Scientist: The surface in question belongs to lactoylglutathione lyase from Pseudomonadota, where a nanobody covers a phenylalanine-bearing loop, neighbouring strands and several charged loops.

Target sequence: METNSDKPRVLSYGHALFMVEDLEKSVKFYTEKLGFVVRPAKPLADGRTFAAFEQGIALVAGRKPDHRQIDHVAFEVNDVRAMRDRLKKDGVPFFTDLHDGPYGLTIYIADLDGLKVELYQPGLKAEAASI

Starting nanobody: EVQVVESGGGLVQPGGSLRLSCAASGFTFSSNSYVVAWYRQAPGNQHERVAIIFLDGGTMYRDSVKGRFTISRDNAKNTGYLQMNSLKSEDTAVYYCATDVYSGSGSLPLEEYWGQGTQVTVSS

Structure prediction before any mutation:
């Protein structure tokens, strides 16, 4: 009987990551001018700092004036392994394969225009190195 | 440490060809799940991605270069390439190789490692 609830799909919006020139100034703008609430965040593996807000955006420092402003959008999915398998079969380009992300088991793909799309499933981790 | 170095730029007449190279160190293309992208920037413009090759060998191209540029990689040489044919004056720019180094939990695939760039000039 059930079909759509068993198929991989996007469940909800996660966040958009913006690249900014000065992280401290940008955090002040969003918190002081717009009332955004800062969420605790770990440093990135490469030592870059970022800020995340409860309102569904994140900021990473180091944007140069001529660089892109948005790096990616992110969505929670119900079954990221099944989604990965279907997207591979359909020939969708991947920036990464399955890996442990800050919000769960994660992949990054490209949409038709090359926009980076993060898809993640909370509560899962990549399996131990079985290979 | 992860590094990429571009080479192969130069001065060429309209209609000519160049092959850009992206030599990688600190990781291997064949043993890692990395993308390779080529960007370019002319003075006064934003960086624009002209080509990308994904994990499974799929490619995307900016419309203005599609059919003229070909991105590839040679895993045995740990090198990416951009073959640029039928060059036009509007292709004049500094070209950058960028790659995503995925180093484990908590990493973001931001195409974070850029080379210093190689100049391509198309003029008569």
């Amino acid at each position: 009987m059930e079909t759509n609830s068993d198929k991989p799909r996007v469940l909800s919006y996660g966040h958009a990551l913006f690249m900014v020139e000065d992280l401290e100034k940008s955090v002040k703008f969003y918190t002081e001018k717009l009332g955004f609430v800062v969420r605790p965040a770990k440093p990135l593996a490469d030592g870059r700092t970022f800020a995340a807000f409860e309102q569904g955006i994140a900021l990473v420092a180091g944007r140069k004036p001529d660089h892109r402003q948005i790096d990616h959008v992110a969505f929670e999915v119900n079954d990221v392994r099944a989604m990965r398998d279907r997207l591979k079969k359909d020939g969708v380009p991947f920036f990464t394969d399955l890996h442990d992300g800050p919000y769960g088991l994660t992949i990054y793909i490209a949409d038709l225009d090359g926009l980076k799309v993060e898809l993640y499933q909370p509560g899962l981790k990549a399996e131990a190195a079985s290979i | 440490e992860v590094q990429v170095v571009e080479s192969g730029g130069g001065l060429v007449q309209p209609g000519g060809s160049l092959r850009l190279s992206c030599a990688a160190s600190g990781f291997t293309f064949s043993s890692n799940s990395y993308v390779v992208a080529w960007y370019r920037q002319a003075p006064g413009n934003q960086h624009e991605r002209v080509a990308i090759i994904f994990l499974d060998g799929g490619t995307m191209y900016r419309d203005s270069v599609k059919g003229r540029f070909t991105i590839s990689r040679d895993n045995a040489k740990n090198t990416g390439y951009l073959q640029m044919n039928s060059l036009k004056s509007e292709d004049t720019a500094v070209y950058y190789c960028a790659t995503d180094v995925y180093s484990g939990s908590g990493s973001l695939p931001l195409e974070e490692y850029w080379g210093q760039g190689t100049q391509v000039t198309v003029s008569s």

How does it sit?

Colleague: Its CDR2 lies against target P93 through D97, its CDR3 reaches target L44, H99 and Y108, and its framework meets target D66 and H67. Numbering runs sequentially along each chain, without an antibody scheme. All structures and outcomes here come from computed predictions, not measurements.

Scientist: Take S33D/G58K, in CDR1 and CDR2, where neither original residue steadily touches the target. Is this candidate a weaker or stronger partner?

Colleague: Stronger, by prediction, so it becomes the running best. Binder K58 rests against target G91 and P93, while D33 finds no partner. The lysine's reach probably helps, though neither mutation is tested alone.

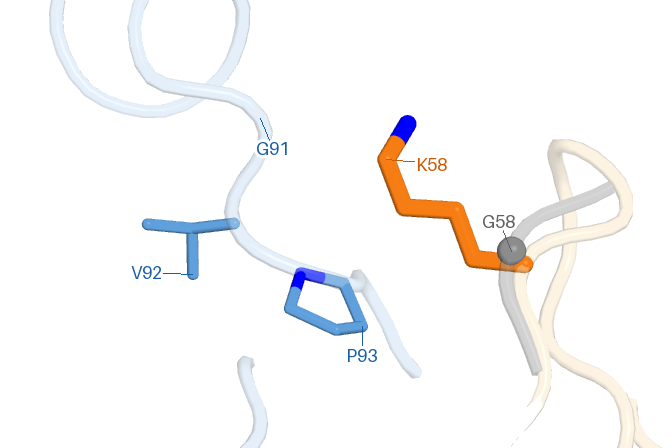
G58K beside target G91, V92 and P93, with the old residue gray, the new orange and the target blue. Only one of the repeated predictions is pictured each time, with dashes for its possible hydrogen bonds; the text follows the consensus of the predictions, so the two can differ.

Scientist: Consider Y102K/S105G/L110H in CDR3. Binder Y102 contacts target T96 and H99, S105 grazes target A45 and D100, and L110 meets target V60, R68 and D71. How would you classify it?

Colleague: As affinity-reducing in the predictions, and it is dropped. The pose shifts and salt bridges rearrange. K102 keeps only target H99, G105 loses contact, and H110 lies against target Y108. Losing the leucine may unseat the loop.

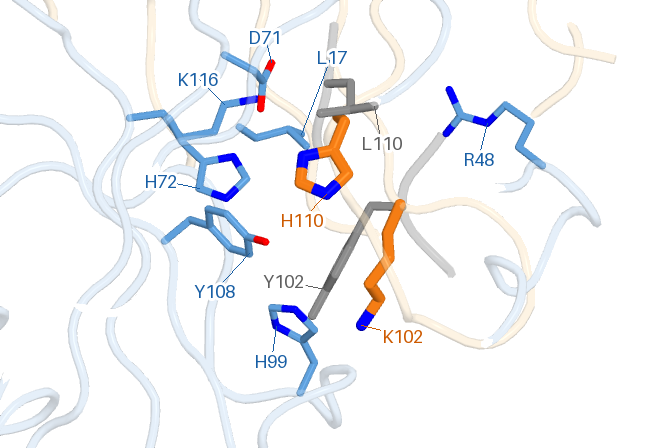
L110H and Y102K near target D71, H99 and Y108.

Scientist: Binder S103, in CDR3, has no lasting contact. In which direction does S103I push binding?

Colleague: Predicted binding stays about put, so serine remains. The isoleucine only brushes target D46, apparently too little to matter.

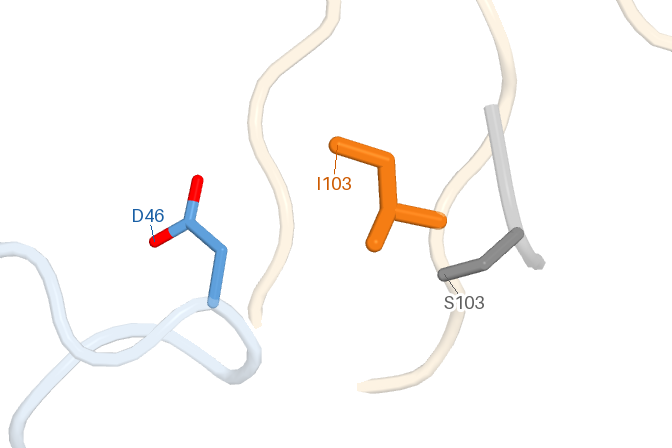
S103I near target D46.

Scientist: In CDR2, L55 touches target F95 and T96 and shares a backbone hydrogen bond with target F94. Is L55I deleterious?

Colleague: No, it is modelled as advantageous and carried forward. I55 keeps that bond and packs against target F94, T96 and D97, although binder H47 loses a hydrogen bond to target D66. Branching nearer the backbone may suit this loop better.

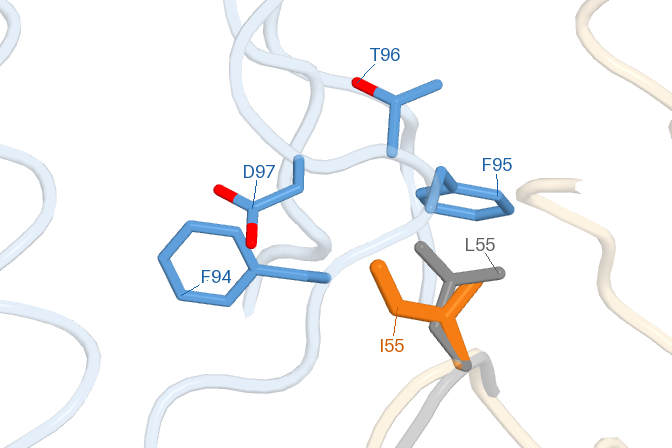
L55I beside target F94, F95, T96 and D97.

Scientist: Now F54N/S105M/L110V. CDR2's F54 nestles among target P93, F94, F95 and A110; S105 skims target A45, and L110 now skims target R48, D71 and K116. Weaker or stronger?

Colleague: Far weaker, as computed, and it is discarded. No reliable pose emerges, so new contacts cannot be described. Removing an aromatic ring from a hydrophobic patch is a plausible cause, but three residues change together.

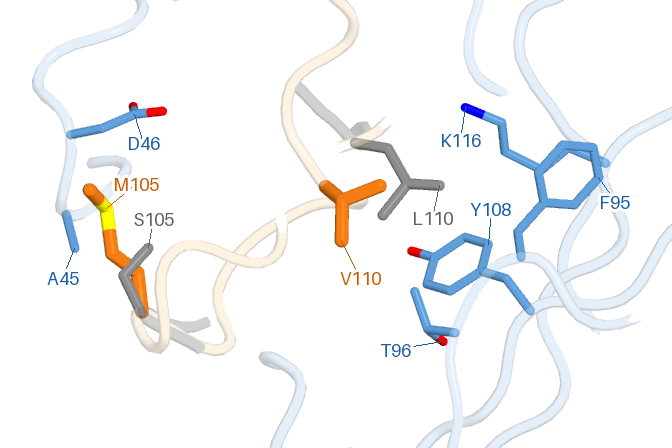
L110V and S105M with target A45, D46, Y108 and K116.

Scientist: Classify M60I/L108S/P109E. CDR2's M60 lies on target L112 and G114; in CDR3, L108 covers target L44 and P102, and P109 grazes target D71.

Colleague: Sharply affinity-reducing by prediction, so the running best stands. I60 only brushes target D111 and L112, S108 loses contact, and E109 sits near target D71. Lost hydrophobic packing and repulsion between carboxylates could both contribute.

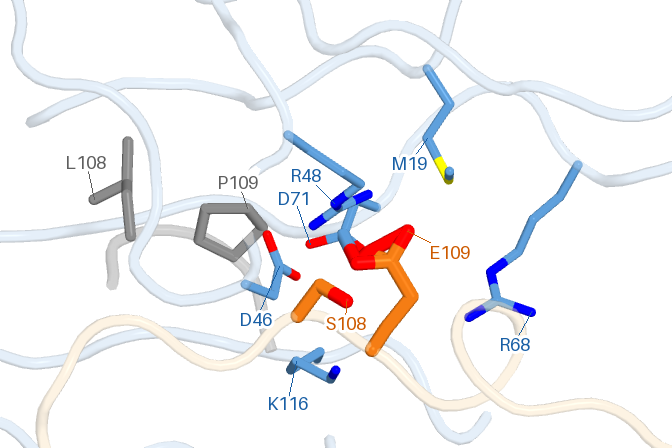
P109E and L108S near target R48, D71 and K116, with the old binder laid onto the new pose.

Scientist: Binder Y102 leans on target T96 and H99. Which way does Y102A push binding?

Colleague: Essentially nowhere in the model, and tyrosine stays. Alanine makes no stable contact, which suggests that the ring contributes little overall.

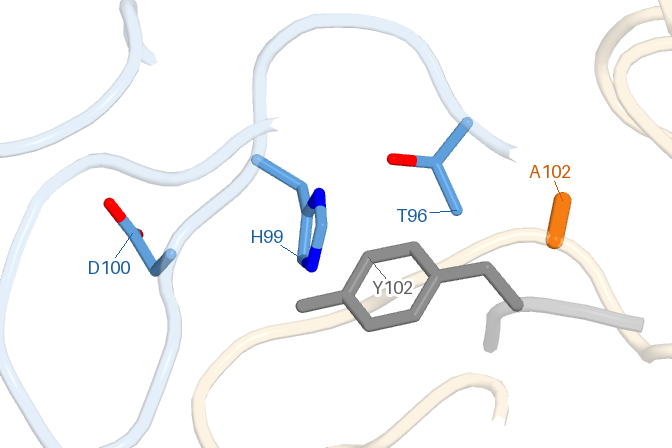
Y102A near target T96, H99 and D100.

Scientist: Is F54Y deleterious, given that binder ring's seat among target P93, F94, F95 and A110?

Colleague: Yes, it is predicted to be, so phenylalanine stays. Tyrosine touches the same residues, leaving the loss unexplained by contacts. Perhaps its hydroxyl is poorly accommodated in this nonpolar patch.

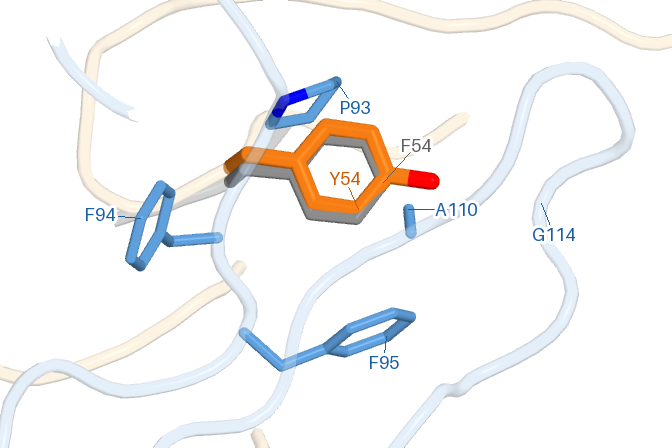
F54Y among target P93, F94, F95 and A110.

Scientist: With I52F/G106Q, CDR2's I52 starts against target F95, and CDR3's G106 lightly touches target D100, G101 and P102. A weaker or stronger partner?

Colleague: Weaker, the prediction suggests, and neither mutation is kept. F52 loses target F95 and Q106 grazes only target D100, though binder P109 gains target L44. The larger side chains may fit poorly.

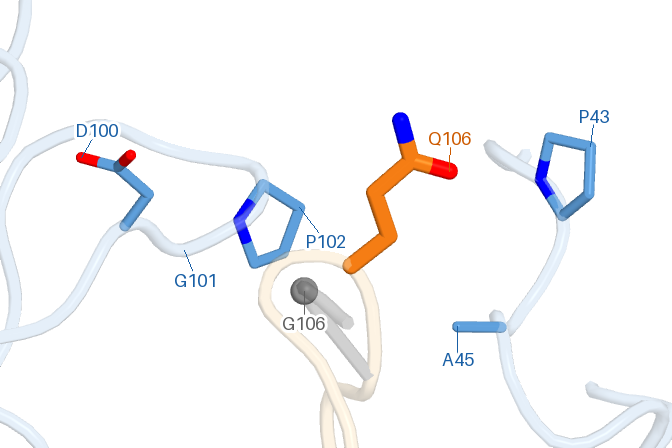
G106Q near target A45, D100, G101 and P102.

Scientist: How does Y102S/S105Y/L110D classify? Binder Y102 contacts target T96 and H99, S105 brushes target A45, and L110 brushes target R48, D71 and K116.

Colleague: Affinity-reducing, as modelled, and it is set aside. S102 keeps target T96, Y105 packs against target A45, and D110 just reaches target R48. Binder L108 also loses target P102. Since alanine is tolerated at 102, I suspect the other mutations, perhaps the charge replacing leucine.

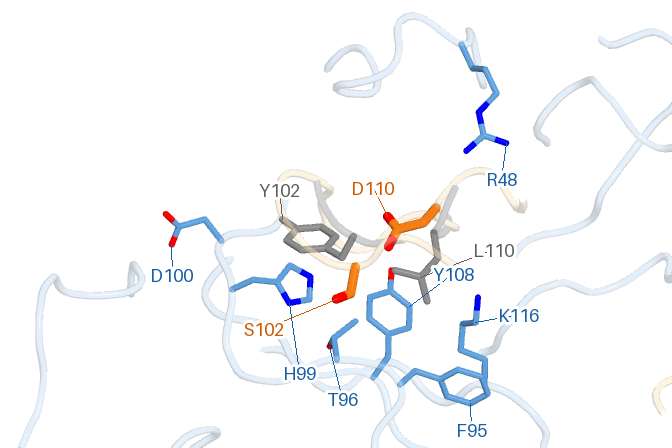
L110D and Y102S near target R48, T96, H99 and K116.

Scientist: Next is S31E/Y102L/G106P. CDR1's S31 has no steady partner, Y102 meets target T96 and H99, and G106 skims target D100 through P102. Where does binding go?

Colleague: Upward in the predictions, making this the running best. E31 stays free, and L102 keeps the tyrosine's partners. P106 settles against target L44, G101 and P102, with a backbone hydrogen bond to target A45, while binder S105 and S107 gain hydrogen bonds to target D100. Proline may stiffen CDR3 in a fitting shape, though its effect is not isolated.

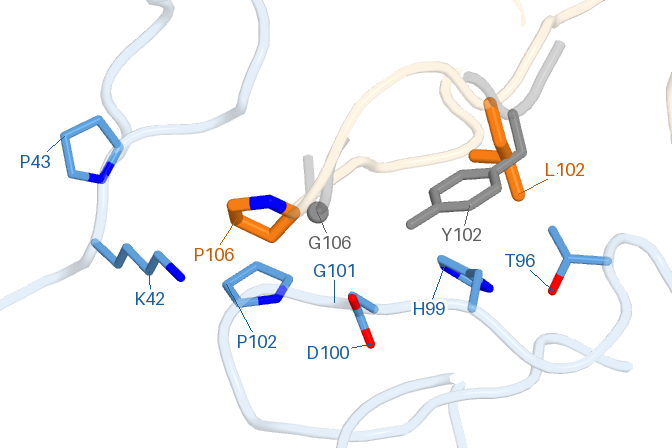
G106P and Y102L near target T96, H99, D100, G101 and P102.

Scientist: Binder I55 contacts target F94, T96 and D97, and L102 contacts target T96 and H99. Is I55Y/L102Y deleterious?

Colleague: Yes, severely by prediction, and it is rejected. Y55 lacks the backbone bond and merely grazes target K88, F94, F95 and D97; Y102 keeps only target T96. Contacts shift elsewhere too, with binder P106 losing target L44. Earlier running bests carry Y102, so bulk at 55 seems the likelier cause.

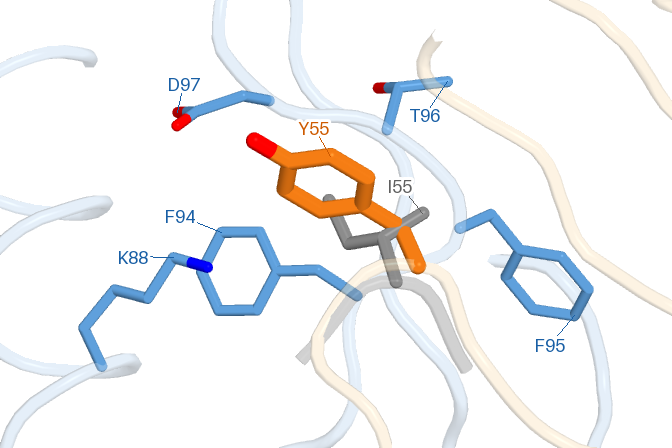
I55Y beside target K88, F94, F95 and D97.

Scientist: CDR1's V36 makes no regular target contact. Is V36I weaker or stronger?

Colleague: Apparently neither, as computed, so valine stays. I36 also remains off the target, and a new backbone hydrogen bond from binder L108 to target R48 brings no evident benefit.

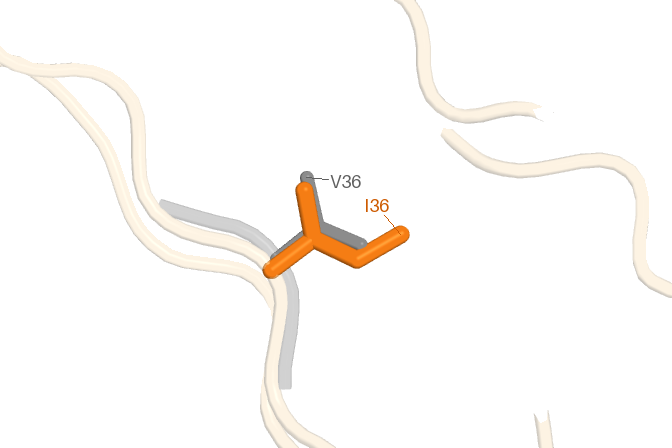
V36I, with no target residue close enough to draw.

Scientist: Classify F54W/P106H. Binder F54 sits on target P93, F94, F95 and A110, and P106 on target L44, A45, G101 and P102.

Colleague: Strongly affinity-reducing in the model, leaving the running best unchanged. Both replacements keep those partners, and W54 adds target G114. However, binder R49 and S105 lose their hydrogen bonds to target G114 and D100 respectively, and binder M60 trades target L112 for D113. The bigger rings may displace their neighbours.

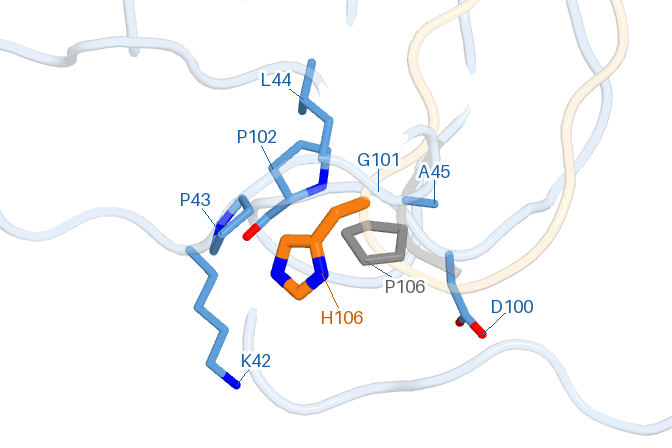
P106H near target L44, A45, G101 and P102.

Scientist: In which direction does I55L/P106V push binding? Binder I55 holds target F94, T96 and D97, and P106 holds target L44, A45, G101 and P102.

Colleague: Downward, by prediction, so it is not kept. L55 adds target F95, but V106 loses target G101, and binder S105 lets go of target D100. Undoing the favourable L55I could explain the drop, and a looser CDR3 may add to it.

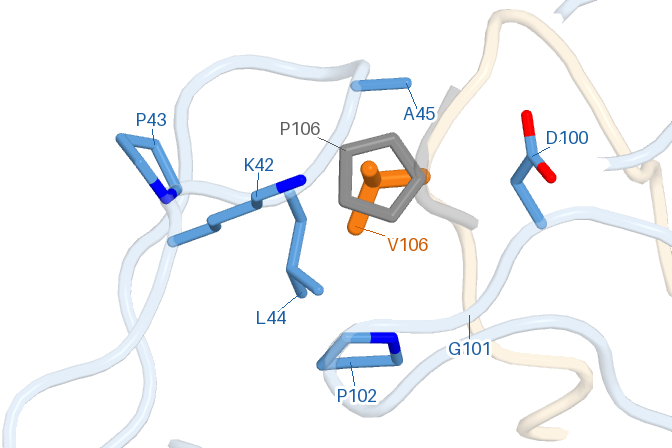
P106V near target L44, A45, D100 and P102.

Scientist: Which design comes out best overall?

Colleague: The one carrying S31E/S33D/L55I/G58K/Y102L/G106P. It is predicted to bind far better than the start, with a confidently modelled interface.

Its sequence: EVQVVESGGGLVQPGGSLRLSCAASGFTFSENDYVVAWYRQAPGNQHERVAIIFIDGKTMYRDSVKGRFTISRDNAKNTGYLQMNSLKSEDTAVYYCATDVLSGSPSLPLEEYWGQGTQVTVSS

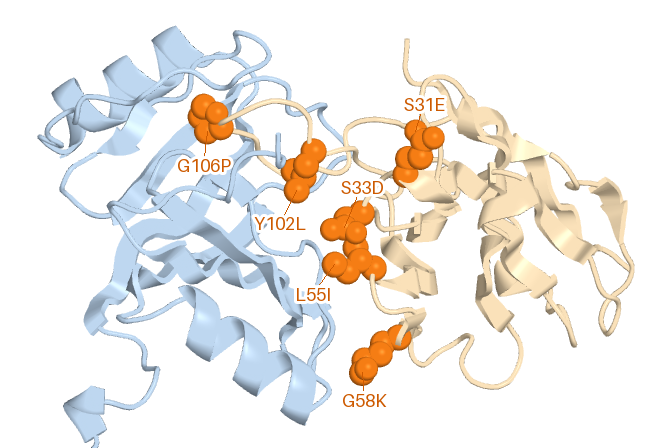
The final complex, with the target pale blue, the binder pale orange and the side chains that differ from the start as orange spheres.

Scientist: What does this target want from a binder?

Colleague: The predictions favor closely fitted hydrophobic side chains against target P93 through D97, most clearly binder F54 and I55, each supported by a single mutation. Combined mutations suggest keeping binder I52, K58 and M60 in CDR2, and in CDR3 a rigid P106 between target L44 and P102, followed by nonpolar L108, P109 and L110. Binder positions 36, 102 and 103 look more forgiving. The predictions favor avoiding larger rings at binder 52, 54, 55 and 106, added polarity at 54, 108 or 110, and an acidic side chain beside target D71.